# Editing a minibinder against a DUF2845 protein

The starting design is a 90-residue minibinder that rests its first strand and first helix against the DUF2845 domain-containing protein of Zooshikella ganghwensis.

Starting design: MLRIRFDFDDDDDFDFDEVRREVAEVASLLNPDSRARMIYARDRDDGDGDGNRESYSVLQFSDGRVFRFTAKAERDDDGRSRITIRQLRQ

Target: MNKYLLSLVFLLLTQSYNAYSASTMMRCGSNLVKVQDDKSTIIQKCGAPITKEFIEREWHYKGDPEKLSKPLQYRLKKGLKLYYTVEQWTYGKPGSFYKHLIFNDNGILQEINTGKRY

This is the structural model for those sequences.
């Protein structure tokens, strides 16, 4: 077997494996919930979360700084901190990792993050 | 709940109109498919005379959402101002 073909196949498999992220779906018994599901769908499939809480996140501008107004550029350089709040639900069972579900203001699931071991 | 909070220190007097423009700019970055416009603004010098100032503002997006926020400037004994911007609940 050509060693370069095997390396290419491995790279393609690695890319596909990385593209399938657990952060887009969560299994609840025989059910699946996914990003873009609403809160009622998640309750129906997974039941009530262990906790519901609001968490604060720092906002970071990721675009071209040159496109911001000069006053905003100056304040960001001077140490301006911007924060926003999201709602987080936590799911978990003994022996498994916690899953943290992040919702937008419309109650739509945006992120699924793996937390510490339960 | 969406909440935007600005924290910075300023040695000079700040301008609520500039702060409002900056808040509208940030809000537009967070909602790139909607345009924002300031539909109400009212500034109040503090009621106790110690140099604290407050404003109330309402920003409307083209999709109809409304973002209400306060900006408070509190001056310490050293003459520094701390500016805090807080979104109000609907």
């Amino acid at each position: 077997m050509n060693k370069y073909l095997l390396s290419l196949v491995f790279l393609l498999l690695t890319q596909s494996y990385n593209a399938y992220s657990a952060s887009t779906m969560m299994r609840c018994g025989s059910n699946l919930v996914k990003v873009q599901d609403d809160k009622s769908t998640i309750i129906q499939k997974c039941g009530a979360p262990i906790t519901k809480e609001f968490i604060e996140r720092e906002w970071h501008y990721k675009g071209d700084p040159e496109k911001l107004s000069k006053p905003l550029q100056y304040r960001l350089k001077k140490g301006l901190k911007l924060y926003y709040t999201v709602e987080q639900w936590t799911y978990g069972k003994p022996g498994s990792f916690y899953k943290h579900l992040i919702f937008n203001d419309n109650g739509i699931l945006q992120e699924i993050n793996t937390g510490k071991r339960y | 709940m969406l909440r935007i909070r600005f924290d910075f220190d300023d040695d000079d007097d700040f301008d609520f109109d500039e702060v409002r423009r900056e808040v509208a700019e940030v809000a537009s970055l967070l909602n790139p498919d909607s345009r924002a416009r300031m539909i109400y603004a009212r500034d109040r010098d503090d009621g106790d005379g110690d140099g604290n100032r407050e404003s109330y503002s309402v920003l409307q997006f083209s999709d109809g959402r409304v973002f209400r926020f306060t900006a408070k400037a509190e001056r310490d004994d050293d003459g520094r101002s701390r500016i805090t911007i807080r979104q109000l609940r609907q």

Along the binder's strand, I4, R5 and F6 meet target L82, Y83 and L80, while R3 forms a salt bridge with target E56. On the helix, E18 and E22 pair with target R75, E25 hydrogen-bonds to target S69, and V26, L29 and L30 cover a hydrophobic patch of target W59, Y61, L72 and L82.

All structures and outcomes here come from a predictive model, not from measurement. Each step edits the best design so far and is compared with it.

## Step 1: E22I, L30F

Q: What do E22I and L30F do on the helix?

A: Together they are predicted to stabilize the complex. I22 gives up the salt bridge to target R75 and contact with P71 but still leans on R75. F30 lies against target W59, as leucine did, and binder R3 loses its salt bridge. Added nonpolar surface may outweigh the lost charge pairs. Both edits carry forward.

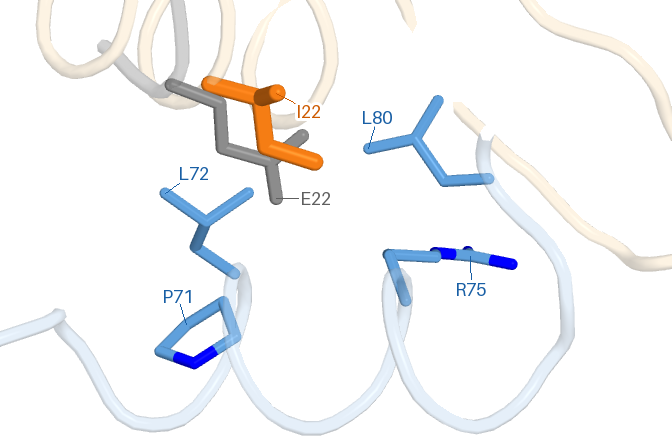
E22I, with the old side chain gray, the new one orange, and target P71, L72, R75 and L80 blue. Each close-up shows one of several predicted models, with close polar atoms joined by dashes; only those that persist from model to model count as bonds in the text.

## Step 2: I22L, E25Y

Q: How does the design fare with I22L and E25Y?

A: It ranks worse, and the edits are dropped. L22 touches target L72 instead of R75. Y25 reaches target L68 and keeps the hydrogen bond to the S69 backbone but loses the one to its side chain, a possible cause. Binder L29 also leaves target Y61.

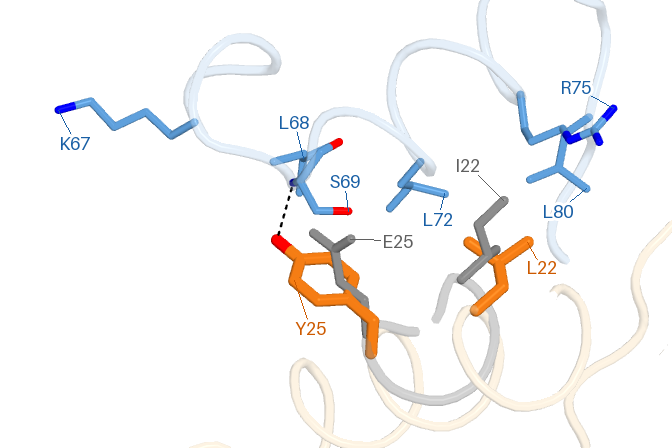
E25Y and I22L with target L68, S69, L72 and R75.

## Step 3: F6V, F30Y

Q: What follows from F6V with F30Y?

A: Predicted binding is about the same, so neither stays. On the strand, the smaller V6 keeps target L80 but loses L82. Y30 still offers target W59 an aromatic ring.

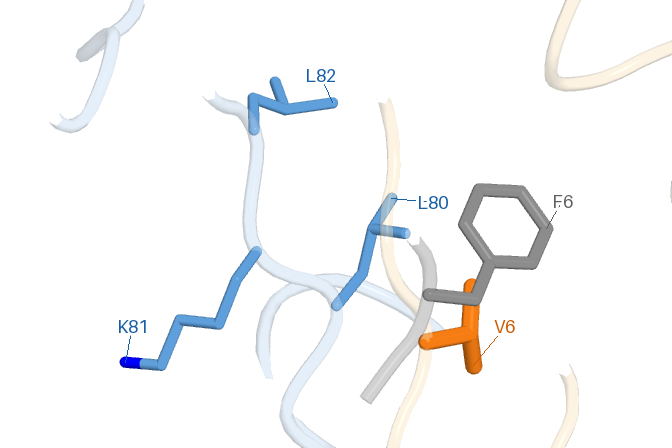
F6V beside target L80, K81 and L82.

## Step 4: R3E, D10Q, E25Y

Q: How do R3E, D10Q and E25Y affect the complex?

A: By the model, the design is far less likely to bind, and it is discarded. It cannot be placed reliably, so its new contacts are unknown. The edits remove the loop charge that paired with target K78 and the carboxylate that held S69, and put an acid near target E56. Any could contribute.

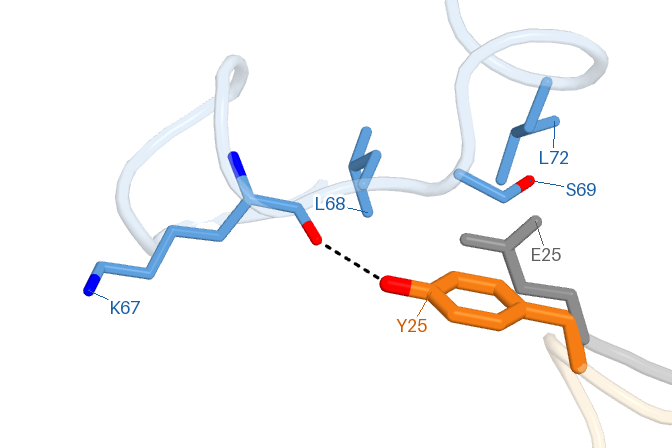
E25Y with target K67, L68, S69 and L72.

## Step 5: R5W, E25H, V26M

Q: What happens with R5W, E25H and V26M?

A: The set is computed to be strongly unfavorable and is dropped. No dependable binding arrangement emerges. Previously R5 paired with target E56, E25 bonded to S69, and V26 nestled against L72 and L82. Lost polar bonds or crowding may be responsible.

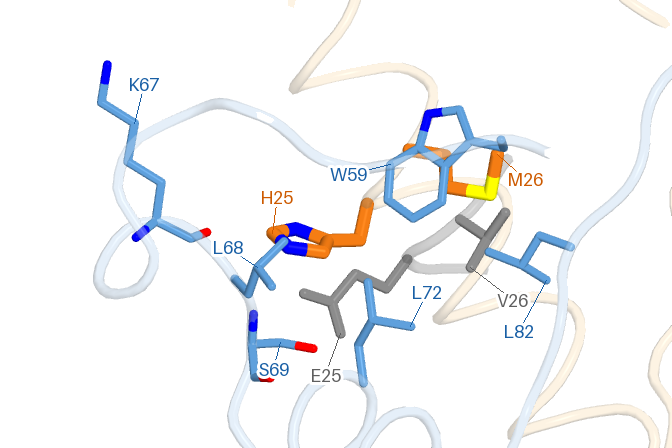
E25H and V26M with target W59, S69, L72 and L82.

## Step 6: I4V, I22L

Q: Where do I4V and I22L leave the design?

A: It ranks about level, and neither is adopted. V4, like isoleucine, only grazes target L82 and Y83, while L22 trades target R75 for P71 and L72. Leucine's apparent tolerance here points toward E25Y as the trouble in step 2.

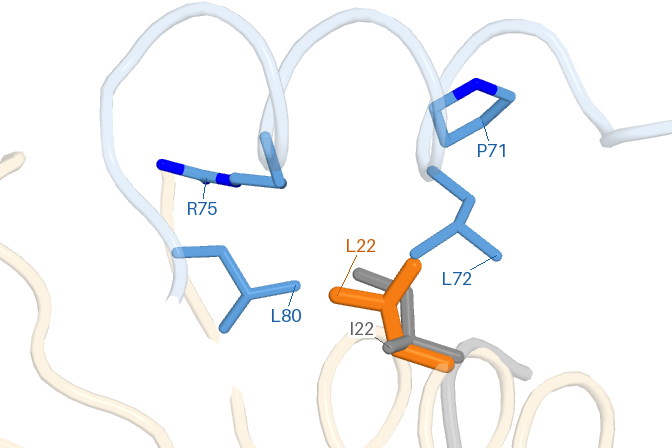
I22L among target P71, L72, R75 and L80.

## Step 7: R3Q, V26E, F30R

Q: What comes of R3Q, V26E and F30R?

A: They are predicted to destabilize the complex and are set aside. Q3 gains a backbone hydrogen bond with target T85, but E26 shifts from target L72 and L82 to W59, which R30 no longer holds. Charged side chains probably suit this hydrophobic patch poorly.

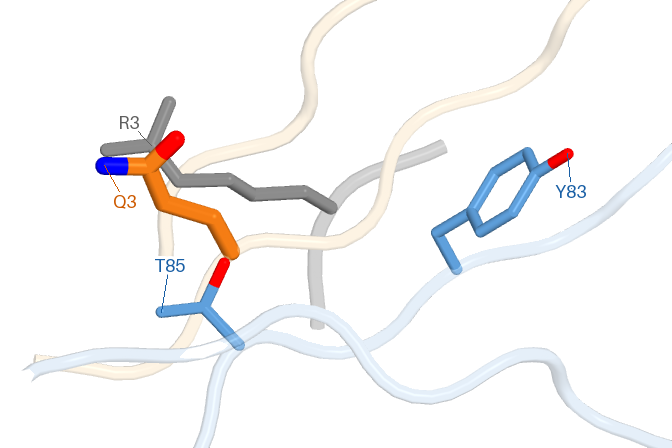
R3Q near target Y83 and T85.

## Step 8: L2Q, R3L, D7N

Q: How does the strand take L2Q, R3L and D7N?

A: The edits are computed to be roughly neutral and are not kept. Position 2, previously without a lasting contact, gains a backbone hydrogen bond with target T85. L3 and N7 only brush the target around Y83, much as their predecessors did.

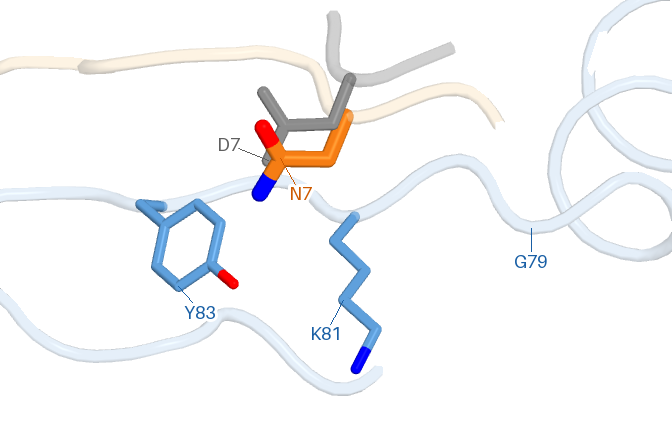
D7N alongside target G79, K81 and Y83.

## Step 9: R5D, D13Y, F14D

Q: What is the effect of R5D, D13Y and F14D?

A: The model finds binding about as likely, so nothing carries forward. D5 loses the salt bridge to target E56 and most contact with Y83. In the loop, position 13 still skims target R75 and position 14 drifts off. Binder F30 gains target Y84, perhaps compensating.

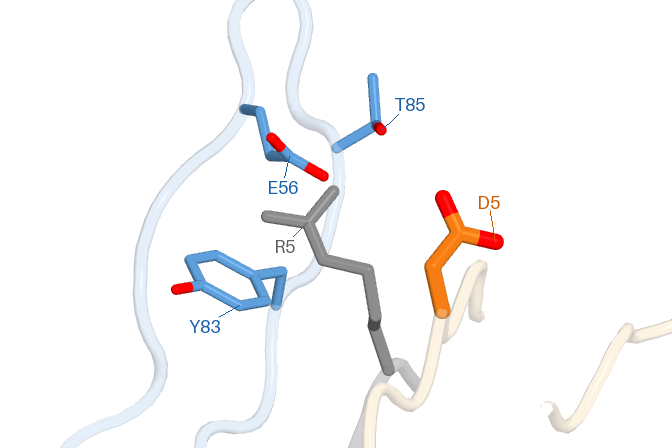
R5D near target E56, Y83 and T85, with the old binder laid onto the new pose.

## Step 10: R3N, E25P, F30G

Q: How do R3N, E25P and F30G play out?

A: The design ranks far worse and is rejected, with no trustworthy placement on the target. R3 had only light contacts to lose. Proline cannot reproduce E25's bonds to target S69, glycine has no side chain to cover target W59, and both tend to weaken helices, which may add to the damage.

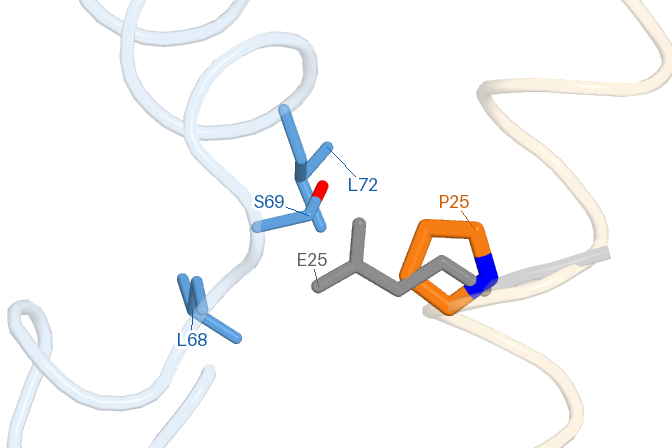
E25P with target L68, S69 and L72.

## Step 11: I4L, R5E, F30M

Q: What do I4L, R5E and F30M bring?

A: The design is predicted to bind better, and all three carry forward. L4 settles against target L80 and L82, where isoleucine made little contact. E5 loses the salt bridge to target E56, keeps Y83 and adds a backbone hydrogen bond with K81. Flexible M30 reaches target Y84 as well as W59.

Binder R3 now pairs with target E56 and bonds to the Y83 backbone. Closer strand pairing and fuller packing plausibly explain the gain, though no single edit can be credited.

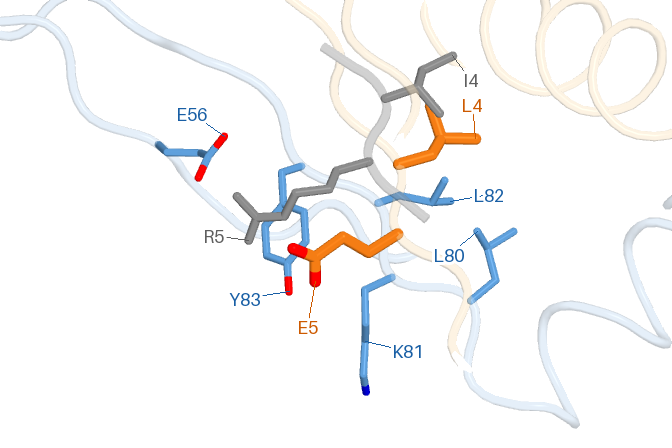
R5E and I4L with target E56, L80, K81, L82 and Y83.

## Step 12: M1W, F14L, E25Q

Q: How does the complex respond to M1W, F14L and E25Q?

A: The edits are computed to be unfavorable and are dropped. W1 loses a backbone hydrogen bond with target T85, although L14 makes firmer contact with target R75. Q25 bonds to the side chain of target S69 but no longer to its backbone, suggesting that an amide replaces the carboxylate imperfectly.

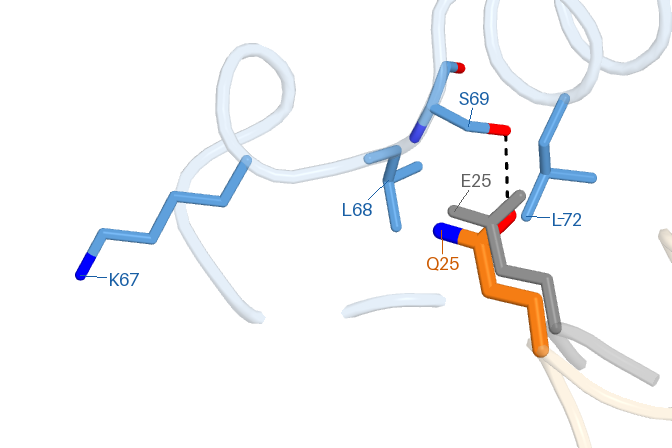
E25Q facing target K67, L68, S69 and L72.

## Step 13: E5F, F6Y

Q: What changes with E5F and F6Y?

A: The ranking hardly moves, and neither is retained. F5 preserves the backbone bond with target K81 and contact with Y83, neither of which needs an acid. Y6 adds a hydrogen bond to target R75 and touches K78 and G79. Losses elsewhere, including binder D13's bond to R75, may offset this.

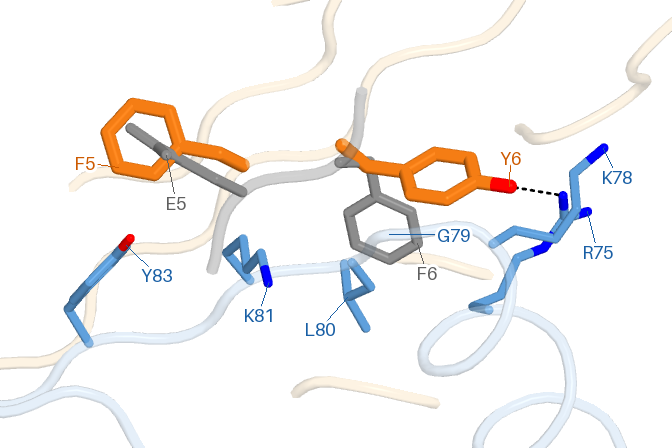
E5F and F6Y with target R75, K78, L80, K81 and Y83.

## Step 14: F6R, E18D, I22V

Q: What results from F6R, E18D and I22V?

A: Binding becomes less likely, by the model, so the set is discarded. Where F6 lay against target R75 and L80, R6 brings a positive charge close to R75, probably repelling it. D18 keeps its salt bridge to that arginine, and V22 moves from target P71 and R75 to L72 and L80.

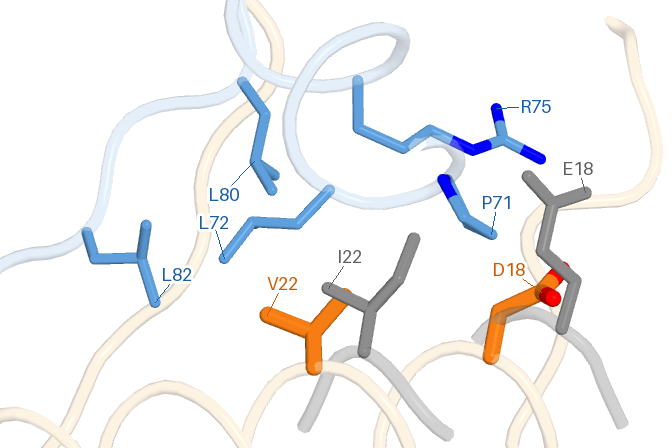
I22V and E18D among target P71, L72, R75 and L80.

## Step 15: R3Y, D13E, L29E

Q: How does a design with R3Y, D13E and L29E compare?

A: It is predicted to bind worse and is not kept. Y3 touches target T85 but forfeits the E56 salt bridge and Y83 backbone bond. E29 retains target Y61 and L68 but loses W59, and E13 preserves the backbone bond to target R75. Either the loosened strand or the acid on a hydrophobic surface could be at fault.

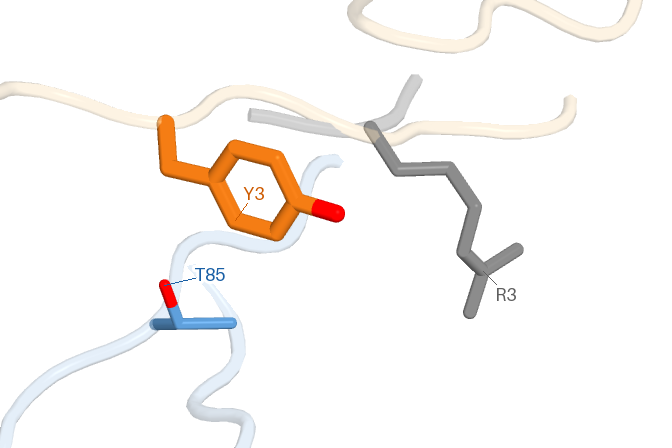
R3Y beside target T85, with the old binder overlaid on the new pose.

## Step 16: V26I, S28N

Q: What do V26I and S28N do?

A: The pair ranks worse and is dropped. I26 meets target L72 and L82 just as valine did, and position 28 has no lasting contact either way. Binder M30 loses target Y84, but the contacts otherwise leave the decline unexplained.

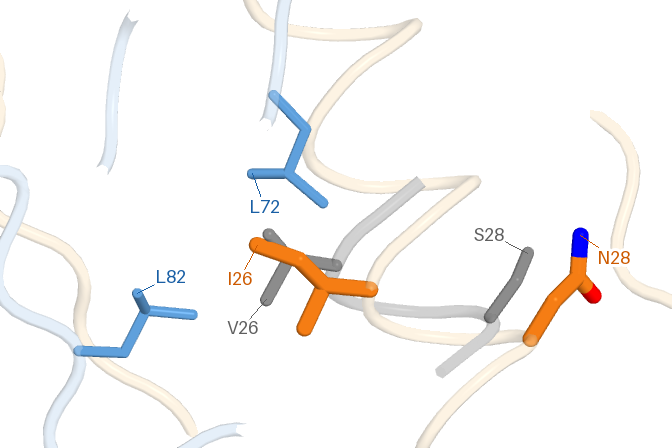
V26I and S28N with target L72 and L82.

## Step 17: D12E, Y56D, R68N

Q: What follows when the binder takes D12E, Y56D and R68N?

A: The combination is computed to be favorable and carries forward. In the loop, the longer E12 keeps the salt bridge to target R75 and adds a hydrogen bond to Y74. The backbone of binder D7 also bonds to R75, while binder D13 and E18 release it. Binder positions 56 and 68, on the third and fourth strands, have no lasting target contact before or after. Glutamate's reach may help, but indirect effects of the other edits remain possible.

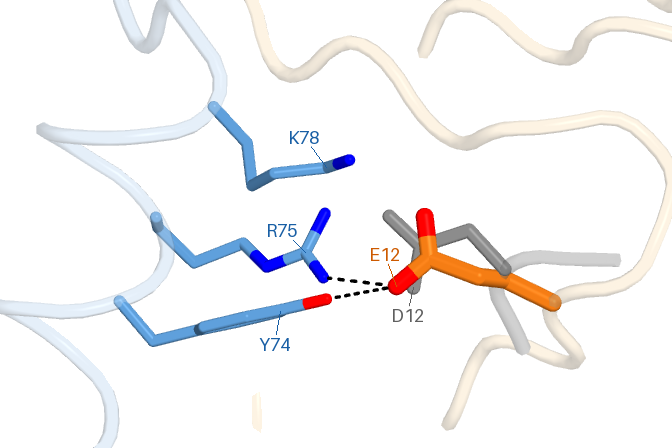
D12E with target Y74, R75 and K78.

## Step 18: E25K, M30H

Q: How does the helix take E25K and M30H?

A: They are predicted to destabilize the complex greatly and are rejected. K25 loses the hydrogen bonds to target S69 and the packing against L72, as might be expected when a cationic donor replaces an acceptor. The more polar H30 only skims target W59 and Y84, which methionine covered.

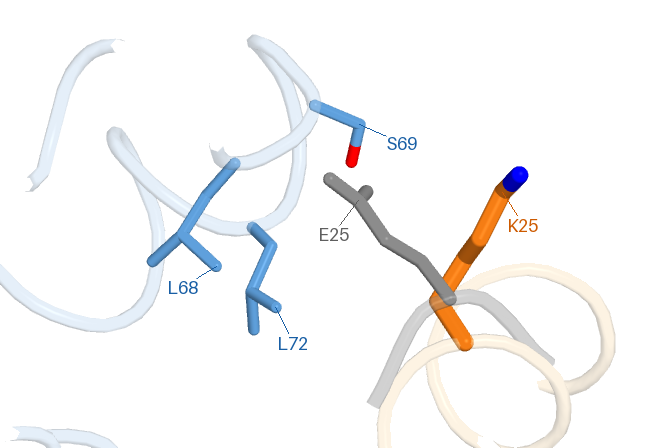
E25K near target L68, S69 and L72.

## Step 19: G49D, V58R

Q: What happens with G49D and V58R?

A: Predicted binding is essentially unchanged, and neither is adopted. These binder positions, in a loop and the third strand, make no sustained contact with the target before or after.

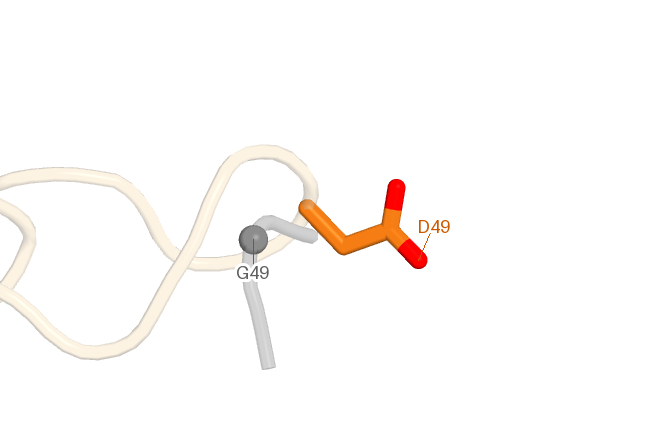
G49D, with the old binder laid onto the new pose and no target residue close enough to draw.

## The resulting design

The overall best comes from step 17 and carries I4L, R5E, D12E, E22I, L30M, Y56D and R68N relative to the start. It ranks far better than the starting design, and its interface is predicted with confidence.

Final design: MLRLEFDFDDDEDFDFDEVRRIVAEVASLMNPDSRARMIYARDRDDGDGDGNRESDSVLQFSDGRVFNFTAKAERDDDGRSRITIRQLRQ

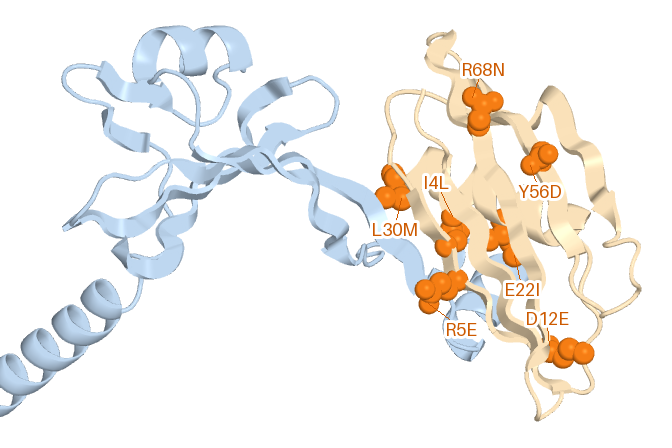
The whole final complex, with the target pale blue, the binder pale orange and side chains that differ from the start as orange spheres.

## What this target wants from a binder

Because edits come in groups, preferences at single positions are inferences. On the binder's helix, the predictions most consistently favor E25, which bonds to both the backbone and side chain of target S69. Every design replacing it ranks worse. They also favor nonpolar neighbors: I22 against target P71, L72 and R75, compact V26 against target L72 and L82, and L29 and M30 over the aromatic patch around target W59.

On the binder's strand, they favor backbone pairing with target K81, Y83 and T85, with R3 meeting target E56 and hydrophobic L4 and F6 covering target L82 and L80. Position 5 accepts varied side chains. In the loop, acidic D9 and E12 complement target K78 and R75.

The predictions argue against replacing E25, placing a positive charge at position 6, adding charges at 26, 29 or 30, and putting proline or glycine in the contact helix.